Mutating a nanobody against Chryseobacterium immunity protein 51

The target is immunity protein 51 of a polymorphic toxin system from Chryseobacterium.

Target sequence: MGIILNNNVVWGPKKAISEAFFEDISYIIKDKKDYDILQLEIDKSIFYYTWTLDYRNKSLSDLLLFSSLVDMLIEKFDEIYEDRLNENIIQVYKSSISDLRNILIKSIENY

Starting nanobody, numbered sequentially rather than by an antibody scheme: DVQLQASGGGSVQAGGSLRLSCVASQNVSSMNLVGWYRQVPGSQRERVALILNNSPDYAGSVEGRFTISRDNAKNSIYLQMNNLKPEDSAVYYCRALVGEFYWGQGTQVTVSS

Every structure and binding outcome here comes from computation, not experiment.

Candidate 1 carries D57T in the binder's CDR2, where the aspartate rests against target I105. Does D57T hurt or help binding relative to the starting design, our initial reference?

Prediction: It helps. Threonine keeps the I105 contact and adds a hydrogen bond to target R101. Its methyl and hydroxyl groups probably suit this partly hydrophobic, partly polar spot. This candidate becomes the reference.

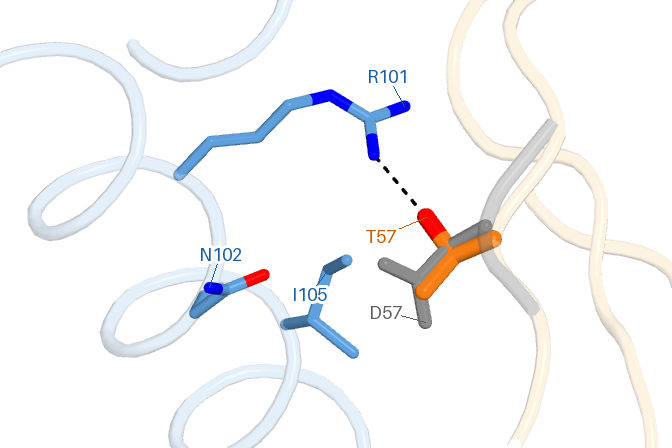
D57T beside target R101, N102 and I105, with the old side chain gray, the new one orange and target residues blue. Here and below, any dashes link polar atoms that lie close in one sampled model; a bond that most other predictions lack is treated as absent in the text.

Candidate 2 carries N53D in CDR2. The asparagine hydrogen-bonds to target D71 and to both the backbone and side chain of S67, while lying against S68 and D71. Would the binder bind better or worse after N53D?

Prediction: Far worse. No reliable bound arrangement emerges. Aspartate likely suffers from losing the amide's hydrogen-bond donor and bringing a negative charge next to D71.

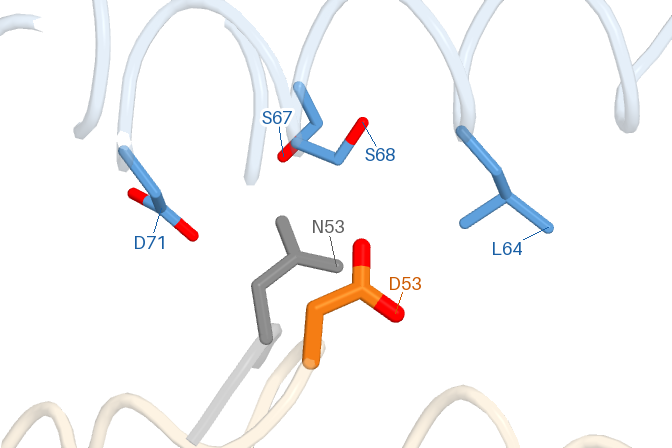
N53D with target L64, S67, S68 and D71.

Candidate 3 carries L50V, shortening a CDR2 leucine that leans on target I105. Is L50V likely to make the binder stickier?

Prediction: No, binding is likely about unchanged. Valine still reaches I105, which suggests that either hydrophobic side chain will do. The reference keeps L50.

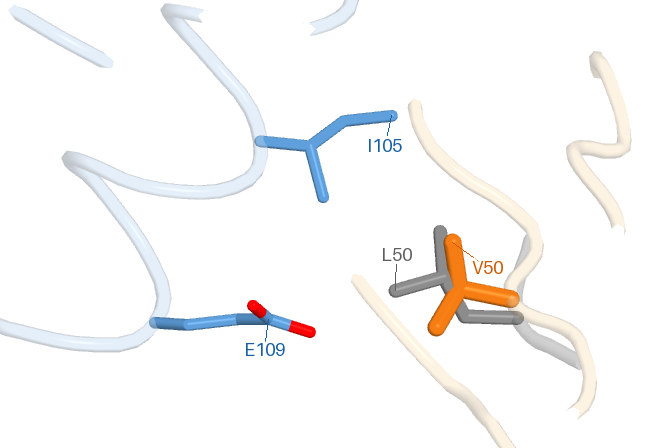
L50V with target I105 and E109.

Candidate 4 combines L33F in CDR1 with L52I and N53D in CDR2. Binder L33 only grazes target I108, L52 sits against I108 and makes a backbone hydrogen bond with target R101, and N53 bonds to target S67 and D71. What happens to binding in this variant?

Prediction: It likely drops steeply, and the binder cannot be placed with confidence. N53D is damaging alone and could be explanation enough, but this candidate does not separate the three effects.

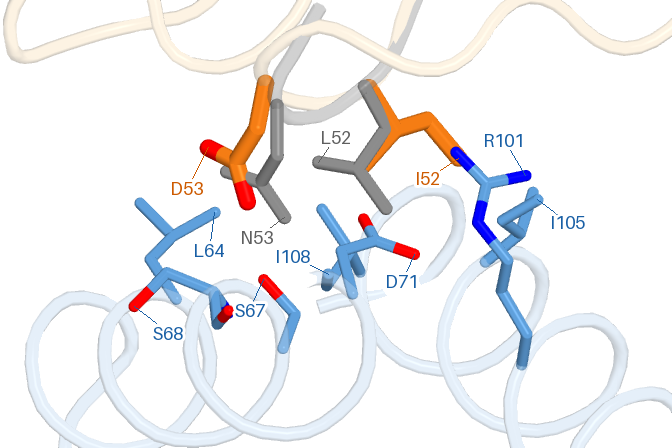
L52I and N53D overlaid on the reference pose, near target S67, D71, R101 and I108.

Candidate 5 carries S55D in CDR2, where the serine makes a backbone hydrogen bond with target R101. Is it true that S55D would leave binding unaffected?

Prediction: No, binding would fall sharply. The backbone bond survives, but the aspartate sits close to target D71. Repulsion between the two negative charges is the likely cause.

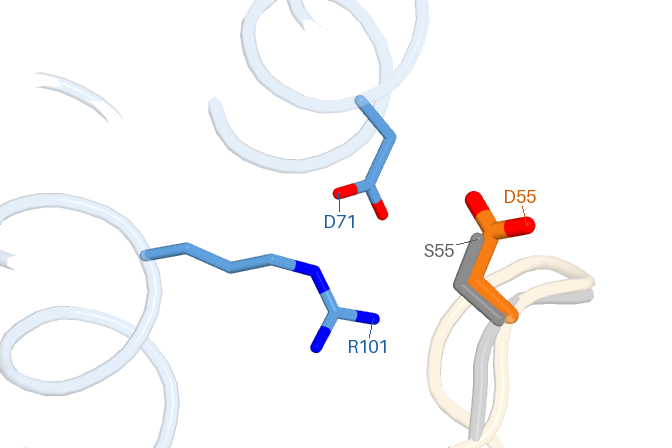
S55D with target D71 and R101.

Candidate 6 carries L52I alone, replacing the leucine that meets target I108 and R101. Could it give the binder a tighter hold?

Prediction: No, a much looser hold, with no dependable model of the complex. Isoleucine is the same size as leucine but branches nearer the backbone, so shape may matter here as well as hydrophobicity.

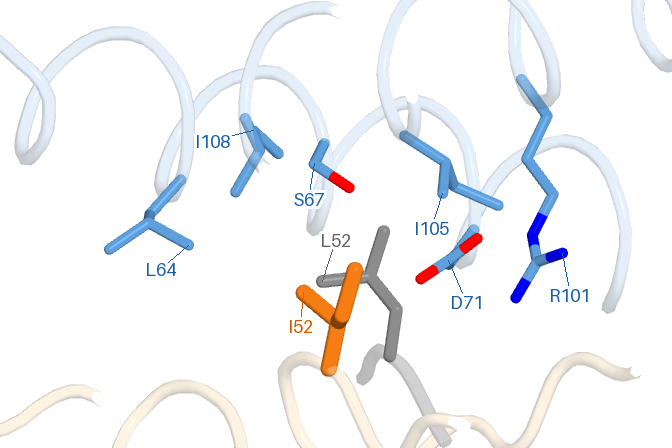
L52I with target L64, R101, I105 and I108.

Candidate 7 carries L52E, swapping the same leucine beside target I108 and R101 for glutamate. Does L52E hurt or help binding?

Prediction: It hurts badly, and the binder's placement becomes uncertain. Although R101 offers a positive charge nearby, burying a carboxylate by hydrophobic I108 is probably too costly.

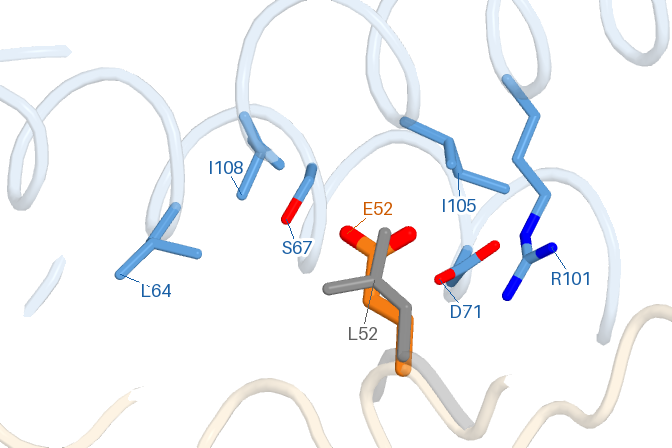
L52E overlaid on the reference pose, near target D71, R101, I105 and I108.

Candidate 8 carries F101Y in CDR3, where the phenylalanine lies against target I108 and E109. Would the binder bind better or worse after F101Y?

Prediction: Much worse. Tyrosine stays against I108 and hydrogen-bonds to its backbone, but loses the E109 contact. Accommodating the hydroxyl may shift the ring at a cost the new bond cannot repay.

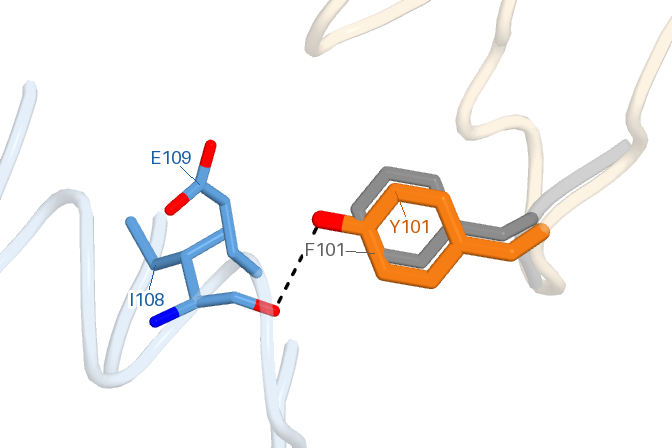
F101Y with target I108 and E109.

Candidate 9 combines N32M, S55E and F101L. Binder N32, in CDR1, touches target L64, S55 has its backbone bond with target R101, and F101 covers target I108 and E109. Are these mutations likely to make the binder stickier?

Prediction: No, likely far less sticky, and no trustworthy complex emerges. Glutamate at 55 may repeat the charge problem inferred for aspartate, though any of the three could contribute.

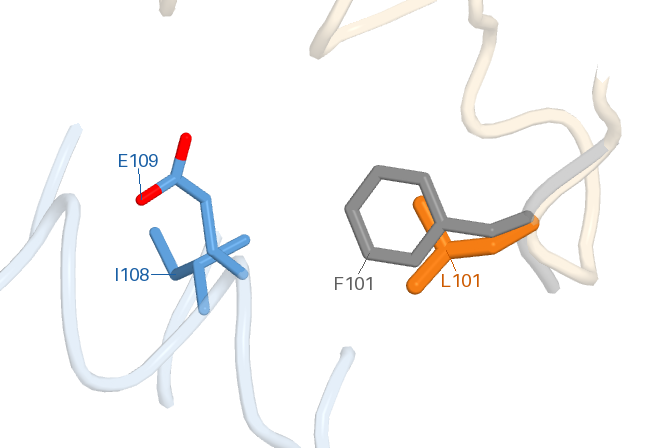
F101L overlaid on the reference pose, near target I108 and E109.

Candidate 10 combines L52Y, S55R and F101Y. Binder L52 and S55 make backbone bonds with target R101, L52 and F101 touch target I108, and F101 also meets target E109. What happens to binding in this variant?

Prediction: It likely goes down a long way. The bound arrangement is too uncertain to interpret. F101Y is harmful alone, so the result says little about either companion mutation.

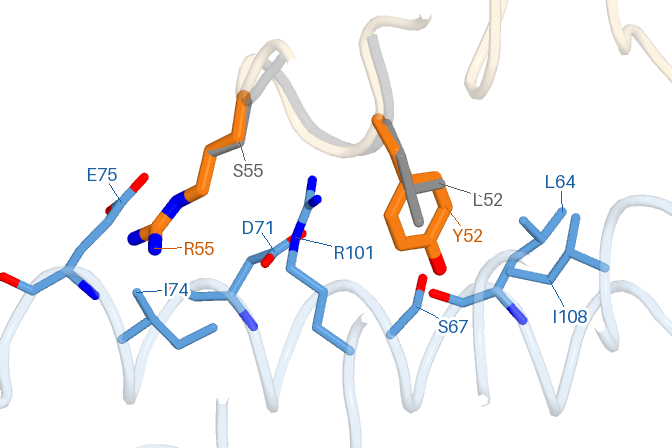
L52Y and S55R overlaid on the reference pose, near target D71, E75, R101 and I108.

Candidate 11 carries L52M, putting an unbranched side chain where leucine contacts target I108 and R101. Is it true that binding would be unaffected?

Prediction: No, binding would drop. Methionine keeps the backbone bond but settles against target S67, R101 and I105 instead of I108. The loss is milder than with isoleucine or glutamate, perhaps because a flexible hydrophobic chain partly imitates leucine.

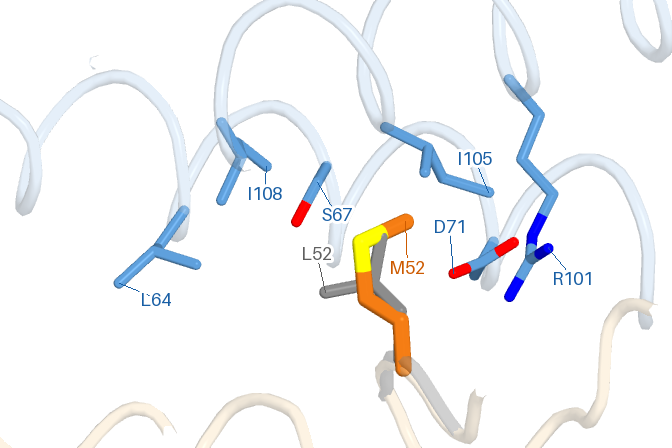
L52M with target S67, R101, I105 and I108.

Candidate 12 carries N53G, placing glycine where asparagine engages target S67, S68 and D71. Could N53G give the binder a tighter hold?

Prediction: No, a far looser one. Glycine makes no lasting contact with the target. Since no charge is introduced, the loss suggests that the asparagine's own interactions matter.

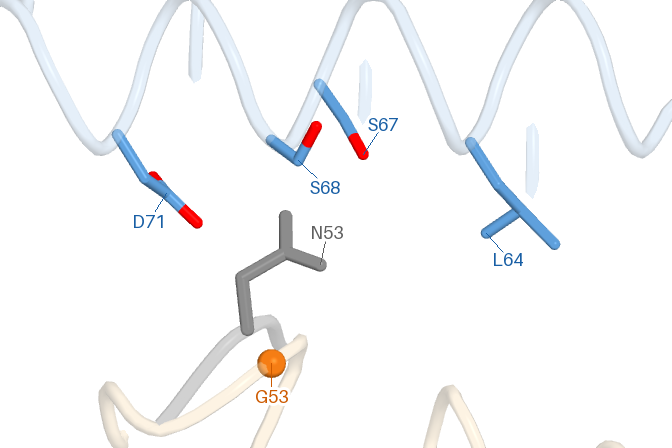
N53G with target L64, S67, S68 and D71.

Candidate 13 carries N53Q, adding one carbon to the side chain that bonds to target S67 and D71. Does N53Q hurt or help binding?

Prediction: It hurts greatly. Glutamine bonds instead to target S68 and the backbone of L64, and binder L52 loses its backbone bond with target R101. The amide apparently has to sit at asparagine's shorter reach.

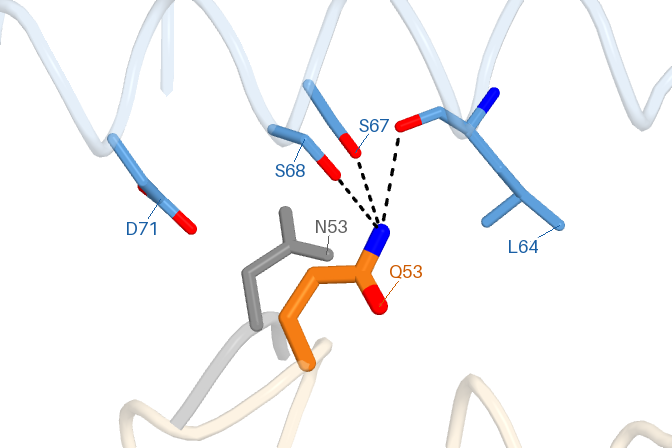
N53Q with target L64, S67, S68 and D71.

Candidate 14 carries S55R alone, at the serine that makes a backbone bond with target R101. Would the binder bind better or worse after S55R?

Prediction: Better. Arginine keeps that bond, forms salt bridges with target D71 and E75, and lies along I74 and R101. These gains seem to outweigh its closeness to positively charged R101 and the loss of binder L52's contact with target I108. The acidic patch would explain why arginine and aspartate have opposite effects here. This candidate, with D57T and S55R, becomes the reference.

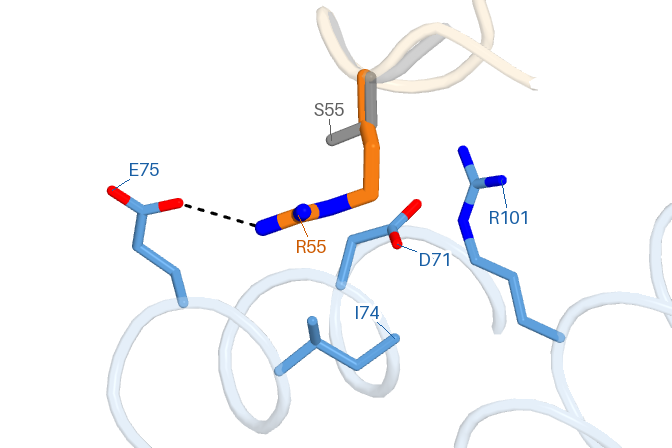
S55R with target D71, I74, E75 and R101.

Candidate 15 combines N32Q in CDR1 with V98K and E100R in CDR3. Binder N32 touches target L64, while V98 and E100 have no persistent target contact. Are these mutations likely to make the binder stickier?

Prediction: Yes, likely stickier. Q32 still touches L64, and neither K98 nor R100 steadily engages the target, so the contacts do not explain the gain. Extra positive charge might suit the target's acidic residues, but no single mutation can be credited. All three join the reference.

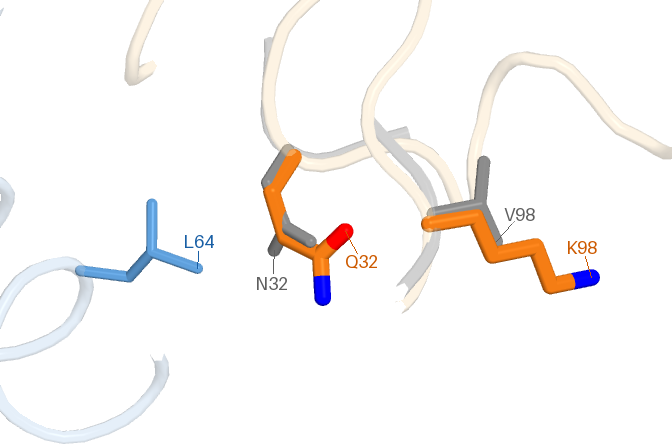
N32Q and V98K with target L64.

Candidate 16 makes F101Y in this updated reference, where the phenylalanine still rests on target I108 and E109. What happens to binding?

Prediction: It likely goes down. Tyrosine again bonds to the I108 backbone, now keeping the packing against E109 and losing that against I108. Binder L50 also gains contact with E109. In both backgrounds tyrosine packs against just one of phenylalanine's two partners, which may explain the losses.

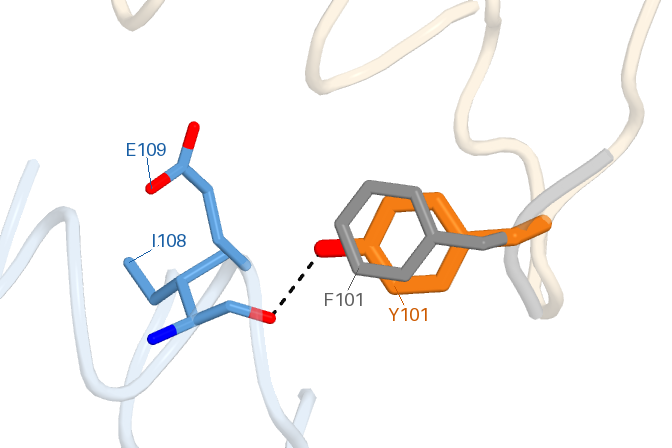
F101Y beside target I108 and E109.

Candidate 17 combines R55G, G99S and F101Y. Binder R55 pairs with target D71 and E75, G99 in CDR3 just brushes target L60, and F101 meets target I108 and E109. Is it true that binding would be unaffected?

Prediction: No, binding would drop heavily, with no convincing placement on the target. Removing the salt bridges while adding the unfavorable tyrosine is a plausible cause. The part played by G99S is unknown.

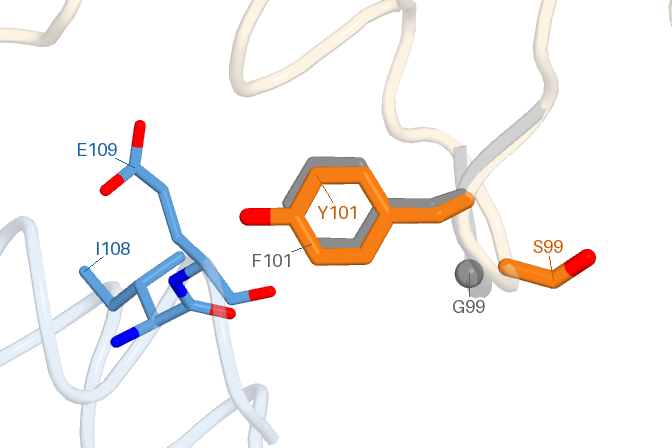
F101Y and G99S overlaid on the reference pose, near target I108 and E109.

Candidate 18 combines L52Q, N53K and R55F in CDR2. Binder L52 has its backbone bond with target R101, N53 bonds to target S67 and D71, and R55 bridges to target D71 and E75. Could these mutations give a tighter hold?

Prediction: No, a much looser hold, and the complex cannot be modelled reliably. The loop probably loses several polar interactions at once, though the individual effects cannot be separated.

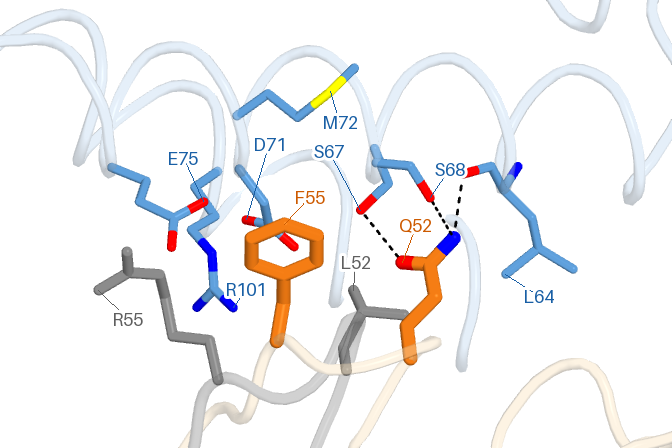
R55F and L52Q with target S67, D71, E75 and R101.

Candidate 19 carries N53T, exchanging the amide that bonds to target S67 and D71 for a branched side chain with a hydroxyl. Does N53T hurt or help binding?

Prediction: It hurts severely. Threonine only skims target S68 and D71. Binder L52 regains contact with target I108 but loses its bond with R101, and binder R55 loses its salt bridge to target E75. This suggests that N53 also helps position its neighbors.

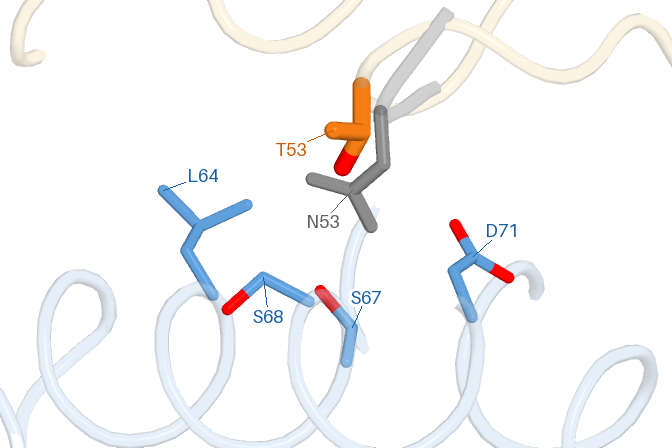
N53T with target L64, S67, S68 and D71.

The best design overall is candidate 15, carrying N32Q, S55R, D57T, V98K and E100R. It is predicted to bind far better than the starting nanobody, and its interface is modelled with confidence.

Final sequence: DVQLQASGGGSVQAGGSLRLSCVASQNVSSMQLVGWYRQVPGSQRERVALILNNRPTYAGSVEGRFTISRDNAKNSIYLQMNNLKPEDSAVYYCRALKGRFYWGQGTQVTVSS

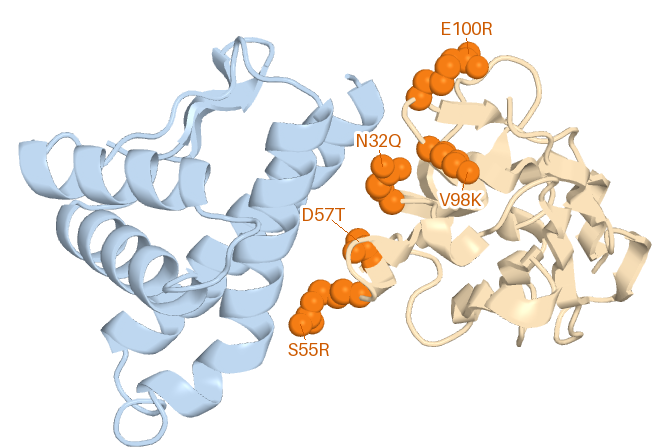
The whole final complex, with the target pale blue, the binder pale orange and side chains that differ from the start as orange spheres.

The predictions favor a binder whose CDR2 closely matches the target's helical surface. They call for asparagine at 53 to bond with target S67 and D71, arginine at 55 to pair with target D71 and E75, and threonine at 57 to meet target R101 and I105. Leucine is preferred at 52, while leucine or valine serves at 50. In CDR3, they favor phenylalanine at 101 against target I108 and E109.

Around this core, binder Q32 and L97 cover target L64, with L97 also reaching L60. Framework residues Y37 and R47 engage target E109 through a hydrogen bond and a salt bridge, and binder R95 bonds to its backbone. None of these positions is tested alone, and Q32, K98 and R100 are favored only as a group.

The predictions argue against an acidic residue at binder position 53 or 55, near target D71, and against glutamate at 52. They also warn against seemingly conservative swaps such as L52I, N53Q and F101Y, where a moved branch, an extra carbon or an added hydroxyl is enough to weaken computed binding.